The starting design is a 77-residue minibinder that lays two helices against the sporulation lipoprotein YhcN/YlaJ from Sporosarcina. All structures and binding effects described here are predicted by computation, not measured in a laboratory.

Target sequence: MNKNSSITVYFYKKEEKSIRNVALFFIIILTLLGCNRLENGVHIYNNSTATSEQAEEIFSRDDRLVSSNAIFNDNKIISGVTVKTFSRFRKEKIEKDLKKKLKEAYPEFEIVVSADNKIVHMTSKLIQDKDDKNLGKELKAIVSLLKEET

Starting binder sequence: SPFSVEEQYAIFYALLLAQDQFSNSILASANAVDNMNSPEKEKLQKAVSRAFDFARDIDKALKEFLEEIEEEDAAQQ

A model of the two together, with the target as the first chain:
Amino acid sequence: MNKNSSITVYFYKKEEKSIRNVALFFIIILTLLGCNRLENGVHIYNNSTATSEQAEEIFSRDDRLVSSNAIFNDNKIISGVTVKTFSRFRKEKIEKDLKKKLKEAYPEFEIVVSADNKIVHMTSKLIQDKDDKNLGKELKAIVSLLKEET
Amino acid sequence: SPFSVEEQYAIFYALLLAQDQFSNSILASANAVDNMNSPEKEKLQKAVSRAFDFARDIDKALKEFLEEIEEEDAAQQ
């Protein structure tokens, strides 16, 4: 039934198609890897009388996160978090879960958690600047921006 | 749709990875613009803010696409 020439032609065509598909997949992967990476980890600026150790533990144990920013100012915690790619559509659940855990650890605090990348950028800048004179004003700006988005 | 449900999931996940890369590029651009010493800084900061808003709209569109795939998948059960 099968001749050597027919089988060889079939395998040759199949092998060529497989090589093309692998090459296309590799090109797609290389395109995706060209993005600059942001600094991973937990970054907290604590301008309050409370210890931030519990918050650091809460963020570091959550394996859905790439990075976490948090600012403690007086009785407020404002947090911007970056979620992993495959958790992107669980952002609202992740925000709610983190807020609940933080509220249990800091019941006297007002707590805001956002996975929006604009908020992540704003919180990262505040942590880098460490300008405690304007911190309250800048945090109010972040809260106002979040209310526009809801 | 010209694509099977399995093919639609594959397309969705490729777009999800591309969107993640786009979002990271916007963040990197935001940091670079914030460090500029140029009269164009404020104009570029506004452009970056609009890019964040556009990325949020793309996320909404991707979520809607996933919901459509899931509905078609359920209907074929």

The binder spans two patches. At the first, Phe12, Tyr13, Leu16, Gln19 and Asp20 of helix 1 meet a target loop bearing Thr85, Phe86, Arg88 and Phe89, joined by Asp59, Leu62 and Lys63 of helix 2. At the second, binder Leu27, Ala30, Asn31, Asp34 and Phe52 gather around His121 on a target helix, while binder Ser49, Asp53 and Arg56 engage charged groups nearby. This design is the initial reference. Each candidate is made from the current reference and compared with it, and its replacements are kept only if it ranks higher.

The first candidate, D53W, ranks lower. Asp53 on binder helix 2 forms a salt bridge with target Lys118, whereas tryptophan only grazes that lysine, and the binder shifts position. The likely cost is the exchange of a complementary charge for a bulky ring with little to rest on. New contacts elsewhere do not appear to compensate.

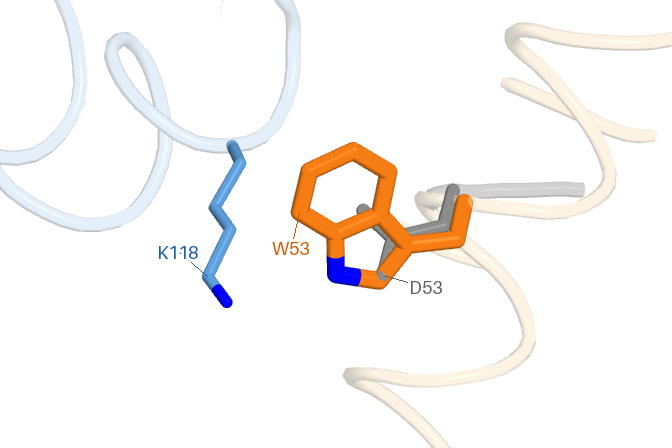
D53W beside target Lys118, with the old binder laid onto the new pose, the old side chain in gray, the new one in orange and the target in blue. Each close-up shows one of several predicted models, with close polar atoms joined by dashes; some don't hold up in repeat predictions, and the text doesn't count them.

L17F+D20P is predicted to be tolerated, with no clear gain. On helix 1, Phe17 loses leucine's faint contact with target Thr85 and Phe86. Pro20 gives up the hydrogen bond to target Thr85 and the salt bridge to Arg88, resting against that arginine instead. The pose shifts, and the backbone of binder Leu16 gains a hydrogen bond to Arg88, which may offset the losses.

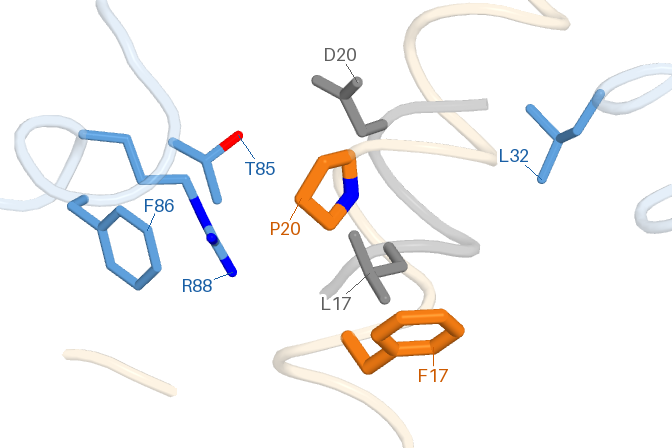
L17F+D20P with target Leu32, Thr85, Phe86 and Arg88.

With S49Y, the ranking is essentially unchanged. Ser49 on helix 2 hydrogen-bonds to target Lys118, while tyrosine lies against both Lys118 and His121. The binder moves, and its Leu27 loses contact with target Asn117. The added aromatic packing seems to repay only what is surrendered.

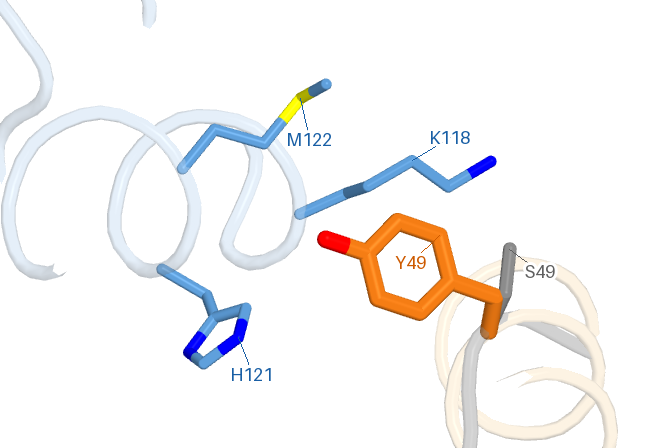
S49Y near target Lys118, His121 and Met122, with the old binder laid onto the new pose.

D20Q+A30N+D59T is expected to be a much weaker binder. In the reference, Asp20 and Asp59 both pair with target Arg88, Asp59 also pairs with target Lys91, and Ala30 sits against target His121. The candidate cannot be placed reliably, so its contacts are unknown. Removing both acids from a basic patch is a plausible cause, but the effect of Asn30 cannot be separated.

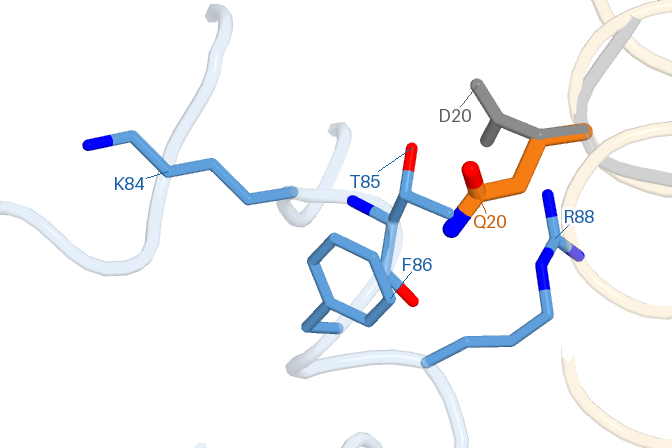
D20Q near target Lys84, Thr85, Phe86 and Arg88, with the candidate laid onto the reference pose.

The pair S25N+L27M ranks level with the reference. Ser25 on helix 1 scarcely reaches target Cys35, whereas asparagine contacts target Thr31 and hydrogen-bonds to its backbone. Met27 stays against target Asn117 but trades Leu38 and His121 for Val120. An added hydrogen bond thus need not improve a design, and neither replacement is kept.

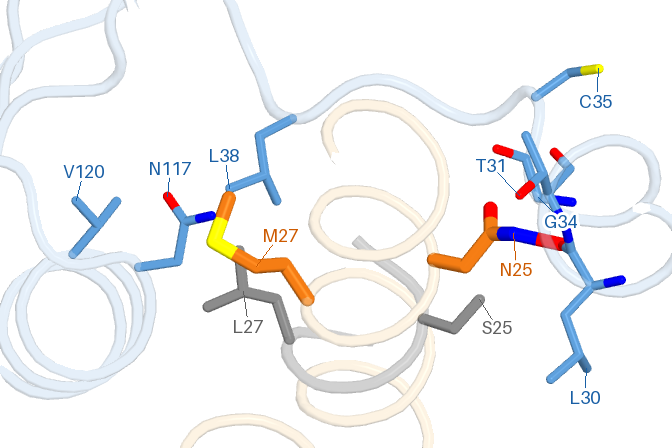
S25N+L27M among target residues including Thr31, Cys35, Leu38, Asn117 and Val120.

Q19N+L27M is predicted to strengthen binding and becomes the reference. The shorter Asn19 largely withdraws from target Arg88, and Met27 keeps target Asn117 and His121 while releasing Leu38. Flexible methionine may fit this helical surface more comfortably than branched leucine, but it brought no net gain alongside S25N. The contacts do not explain the improvement, and neither replacement can be credited alone.

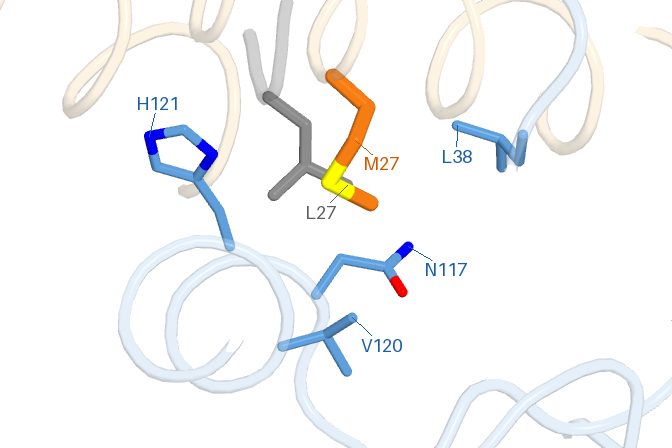
L27M with target Leu38, Asn117, Val120 and His121.

The candidate Q21S+D34E+S49R is predicted to bind more weakly. Binder position 21 has no lasting target contact in either form. Glu34 still touches target Lys125 but loses aspartate's hydrogen bond to His121, and Arg49 loses serine's hydrogen bond to target Lys118. Binder Phe52 also parts from His121. The longer side chains may fit this patch poorly, with arginine adding a positive charge near a lysine.

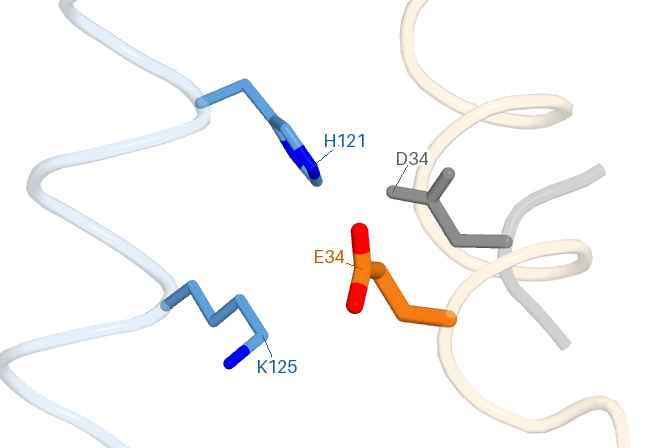
D34E beside target His121 and Lys125.

D20E+Q21L+F52N ranks far lower. No dependable pose emerges, leaving only the old contacts as a guide. Asp20 engages target Thr85 and Arg88, Gln21 has no steady partner, and Phe52 covers target Asn117, Lys118 and His121. Lengthening the acid while removing the aromatic ring could disturb both patches at once.

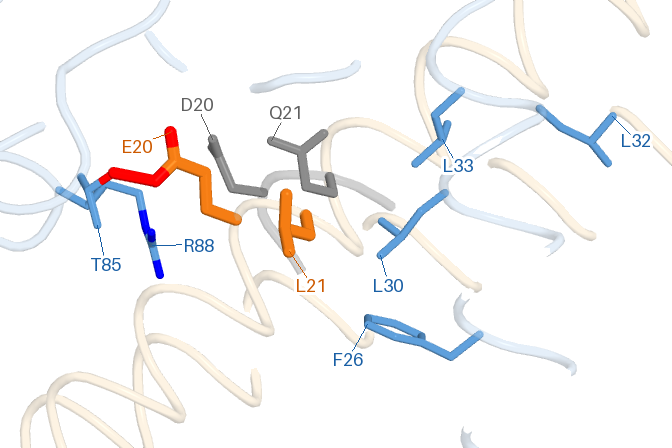
D20E+Q21L with target Phe26, Leu30, Leu32, Leu33, Thr85 and Arg88.

The single replacement D20S is predicted to be strongly advantageous, and it joins Q19N+L27M in the reference. Serine preserves the hydrogen bond and packing with target Thr85, and lies against Arg88 in place of the salt bridge. Binder Ser23, a turn along helix 1, gains a hydrogen bond to Arg88, although binder Leu16 loses Thr85. A compact hydroxyl side chain probably lets the arginine settle against the helix, an arrangement that can outweigh a charge pair.

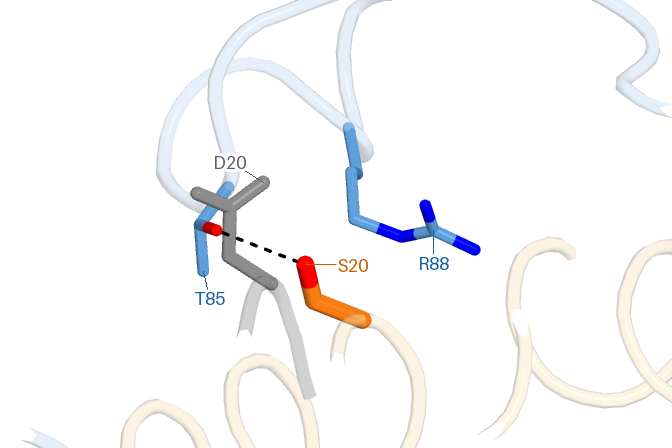
D20S beside target Thr85 and Arg88.

For F12N+S20W+D34S, the prediction is much weaker binding. The replacements remove the Phe12 ring from target Phe89, the Ser20 hydroxyl from target Thr85 and the Asp34 carboxylate from target His121. The resulting complex is too uncertain to interpret. Tryptophan may crowd the space that serine fits, although either of the other changes could contribute.

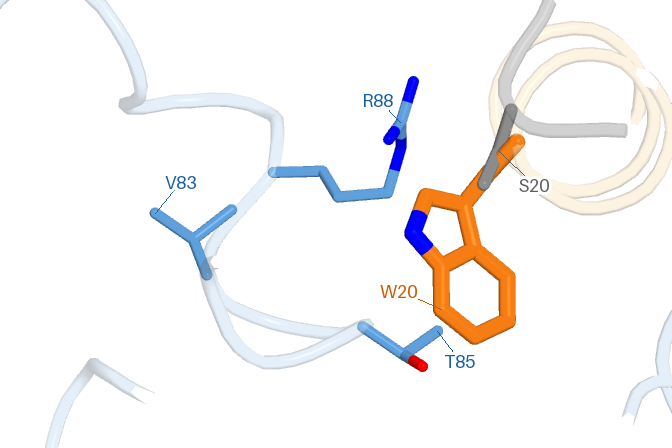
S20W with target Val83, Thr85 and Arg88.

N37E is predicted to be neutral. The residue lies in a binder loop, and neither asparagine nor glutamate holds a contact with the target. The new charge presumably matters little because it has no partner.

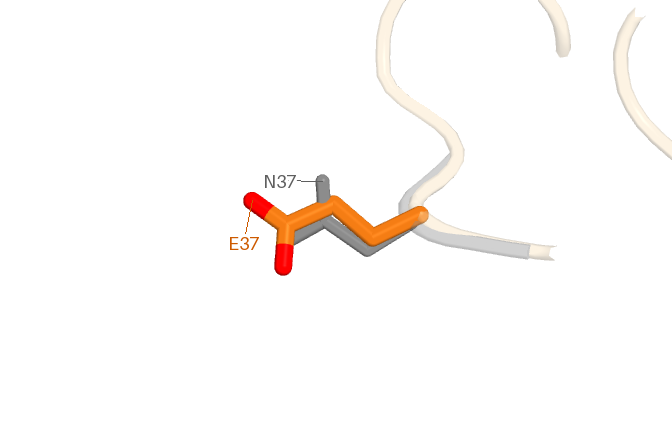
N37E, with the old binder laid onto the new pose and no target residue near enough to draw.

I26V leaves the ranking about where it was. Although it adjoins Met27 on helix 1, this position makes no persistent target contact with either side chain. Successive helical residues point in different directions, which probably explains why a methyl group can be spared so near the interface.

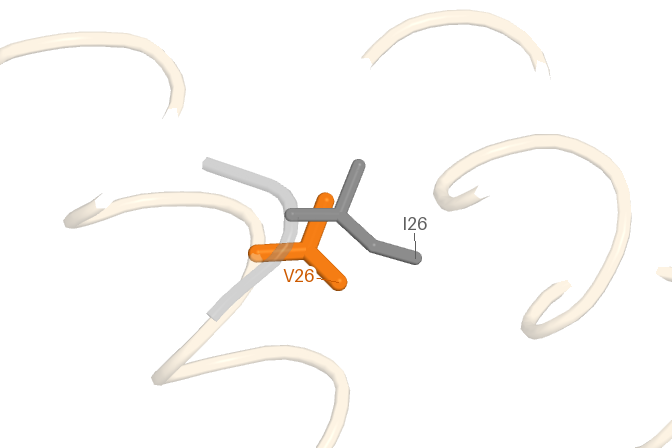
I26V, with no target residue close enough to be shown.

L16W+M27R+F52Q is predicted to be severely damaging. In the reference, Leu16 nestles among target Phe86, Arg88 and Phe89, while Met27 and Phe52 share the target helix around Asn117 and His121. The candidate has no trustworthy pose. Enlarging the leucine and making the other two residues charged or polar plausibly disrupts packing across both patches.

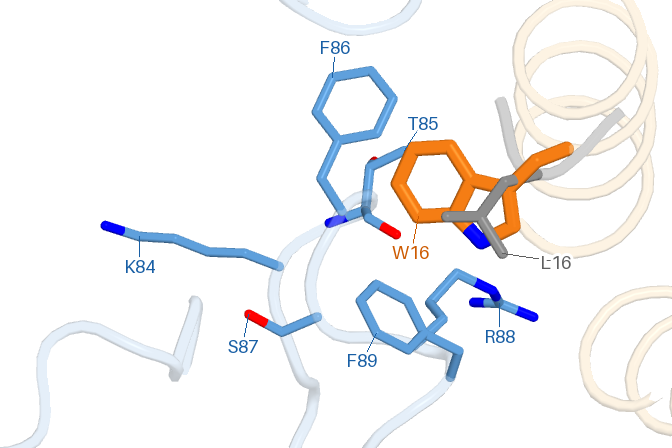
L16W beside target Lys84 through Phe89, with the candidate laid onto the reference pose.

With E40D+K63A+L66Y, all on helix 2, the design is predicted to bind more tightly, and all three are carried forward. Position 40 remains without a steady contact. Lys63, which in the current reference pairs with target Glu92, gives way to an alanine against target Phe89. Tyr66 takes over leucine's contact with the same ring, and binder Asp59 adds packing against target Lys91. Better enclosure of Phe89 is a reasonable explanation, though the individual contributions are unresolved.

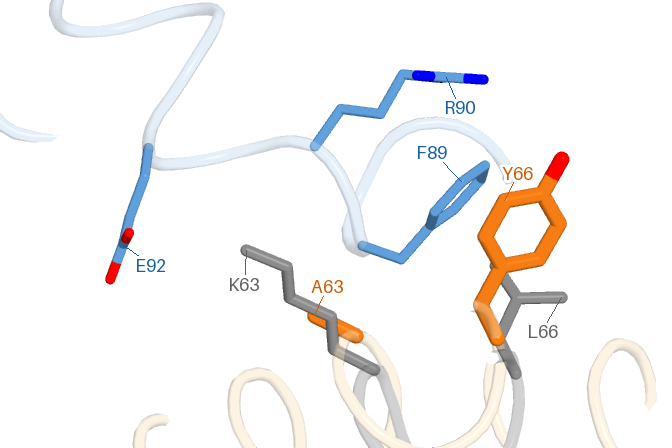
K63A+L66Y with target Phe89, Arg90 and Glu92.

On its own, F52N is predicted to weaken binding greatly. Asparagine still touches target Asn117 and Lys118 and adds a hydrogen bond to Asp116, but it no longer reaches His121. Binder Arg56 also comes close to the like-charged target Lys118. The broad phenyl ring apparently supplies packing that a small amide cannot, which may also help explain both earlier candidates that removed it.

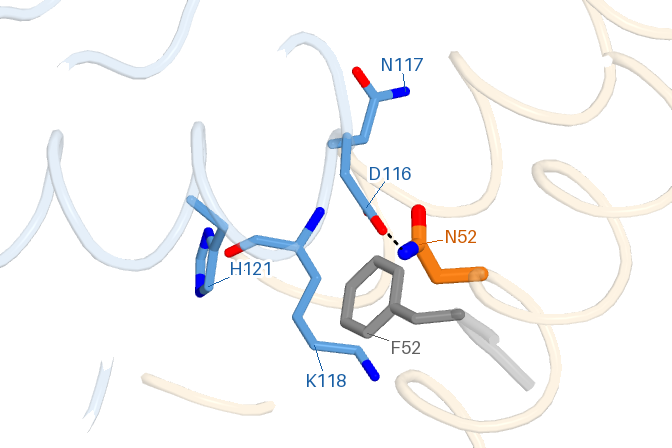
F52N with target Asp116, Asn117, Lys118 and His121.

A30N+S49D+Y66I ranks much lower than the reference. Asn30 and Ile66 retain their respective target partners, His121 and Phe89, and Asp49 turns a hydrogen bond with target Lys118 into a salt bridge. However, binder Asp53 loses its own bridge to Lys118, and binder Met27 and Phe52 both lose His121. Asp49 may compete for the lysine while Asn30 crowds the histidine, though the loss of the tyrosine ring could also matter.

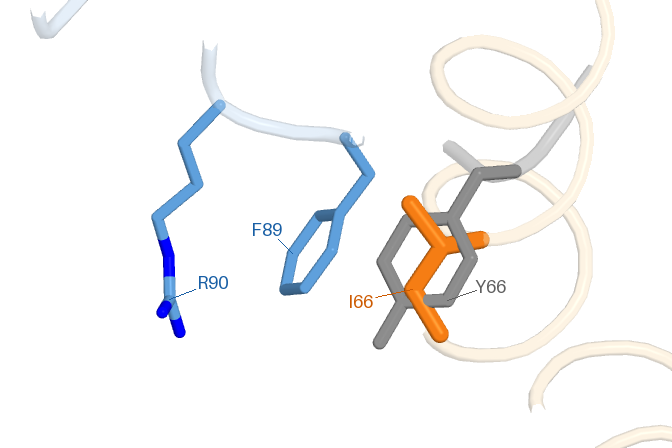
Y66I beside target Phe89 and Arg90.

The best design overall is Q19N+D20S+L27M+E40D+K63A+L66Y. It ranks far higher than the starting design, and its interface is predicted with confidence.

Final binder sequence: SPFSVEEQYAIFYALLLANSQFSNSIMASANAVDNMNSPDKEKLQKAVSRAFDFARDIDKALAEFYEEIEEEDAAQQ

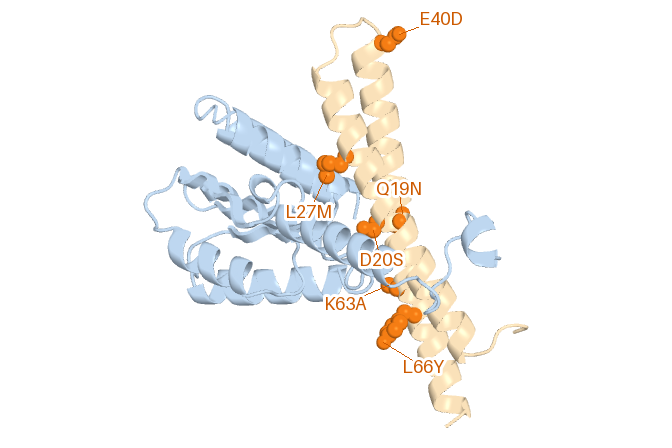
The final complex, with the target in pale blue, the binder in pale orange and side chains that differ from the start as orange spheres.

At the target loop, the predictions favor a small polar residue at binder position 20, with Ser20 hydrogen-bonding to target Thr85 and Ser23 to target Arg88. Nonpolar surfaces cover the loop's aromatic rings: binder Tyr13 and Leu16 meet Phe86, while Phe12, Leu16, Ala63 and Tyr66 surround Phe89. An acid at binder position 59 complements target Arg88 and Lys91.

At the target helix, they favor an aromatic residue at binder position 52 and an acid at 53 for target Lys118, both supported by single replacements. The best design also places a flexible Met27, a small Ala30 and the hydrogen-bonding Asn31 and Asp34 around target His121, with binder Arg56 bridging to target Asp116 and Glu149.

The predictions disfavor a polar amide at binder position 52 and tryptophan at 53. Evidence from combined replacements, which is less certain, also argues against long or bulky residues at 20, asparagine at 30, and any new polar contact gained at the expense of packing around target His121.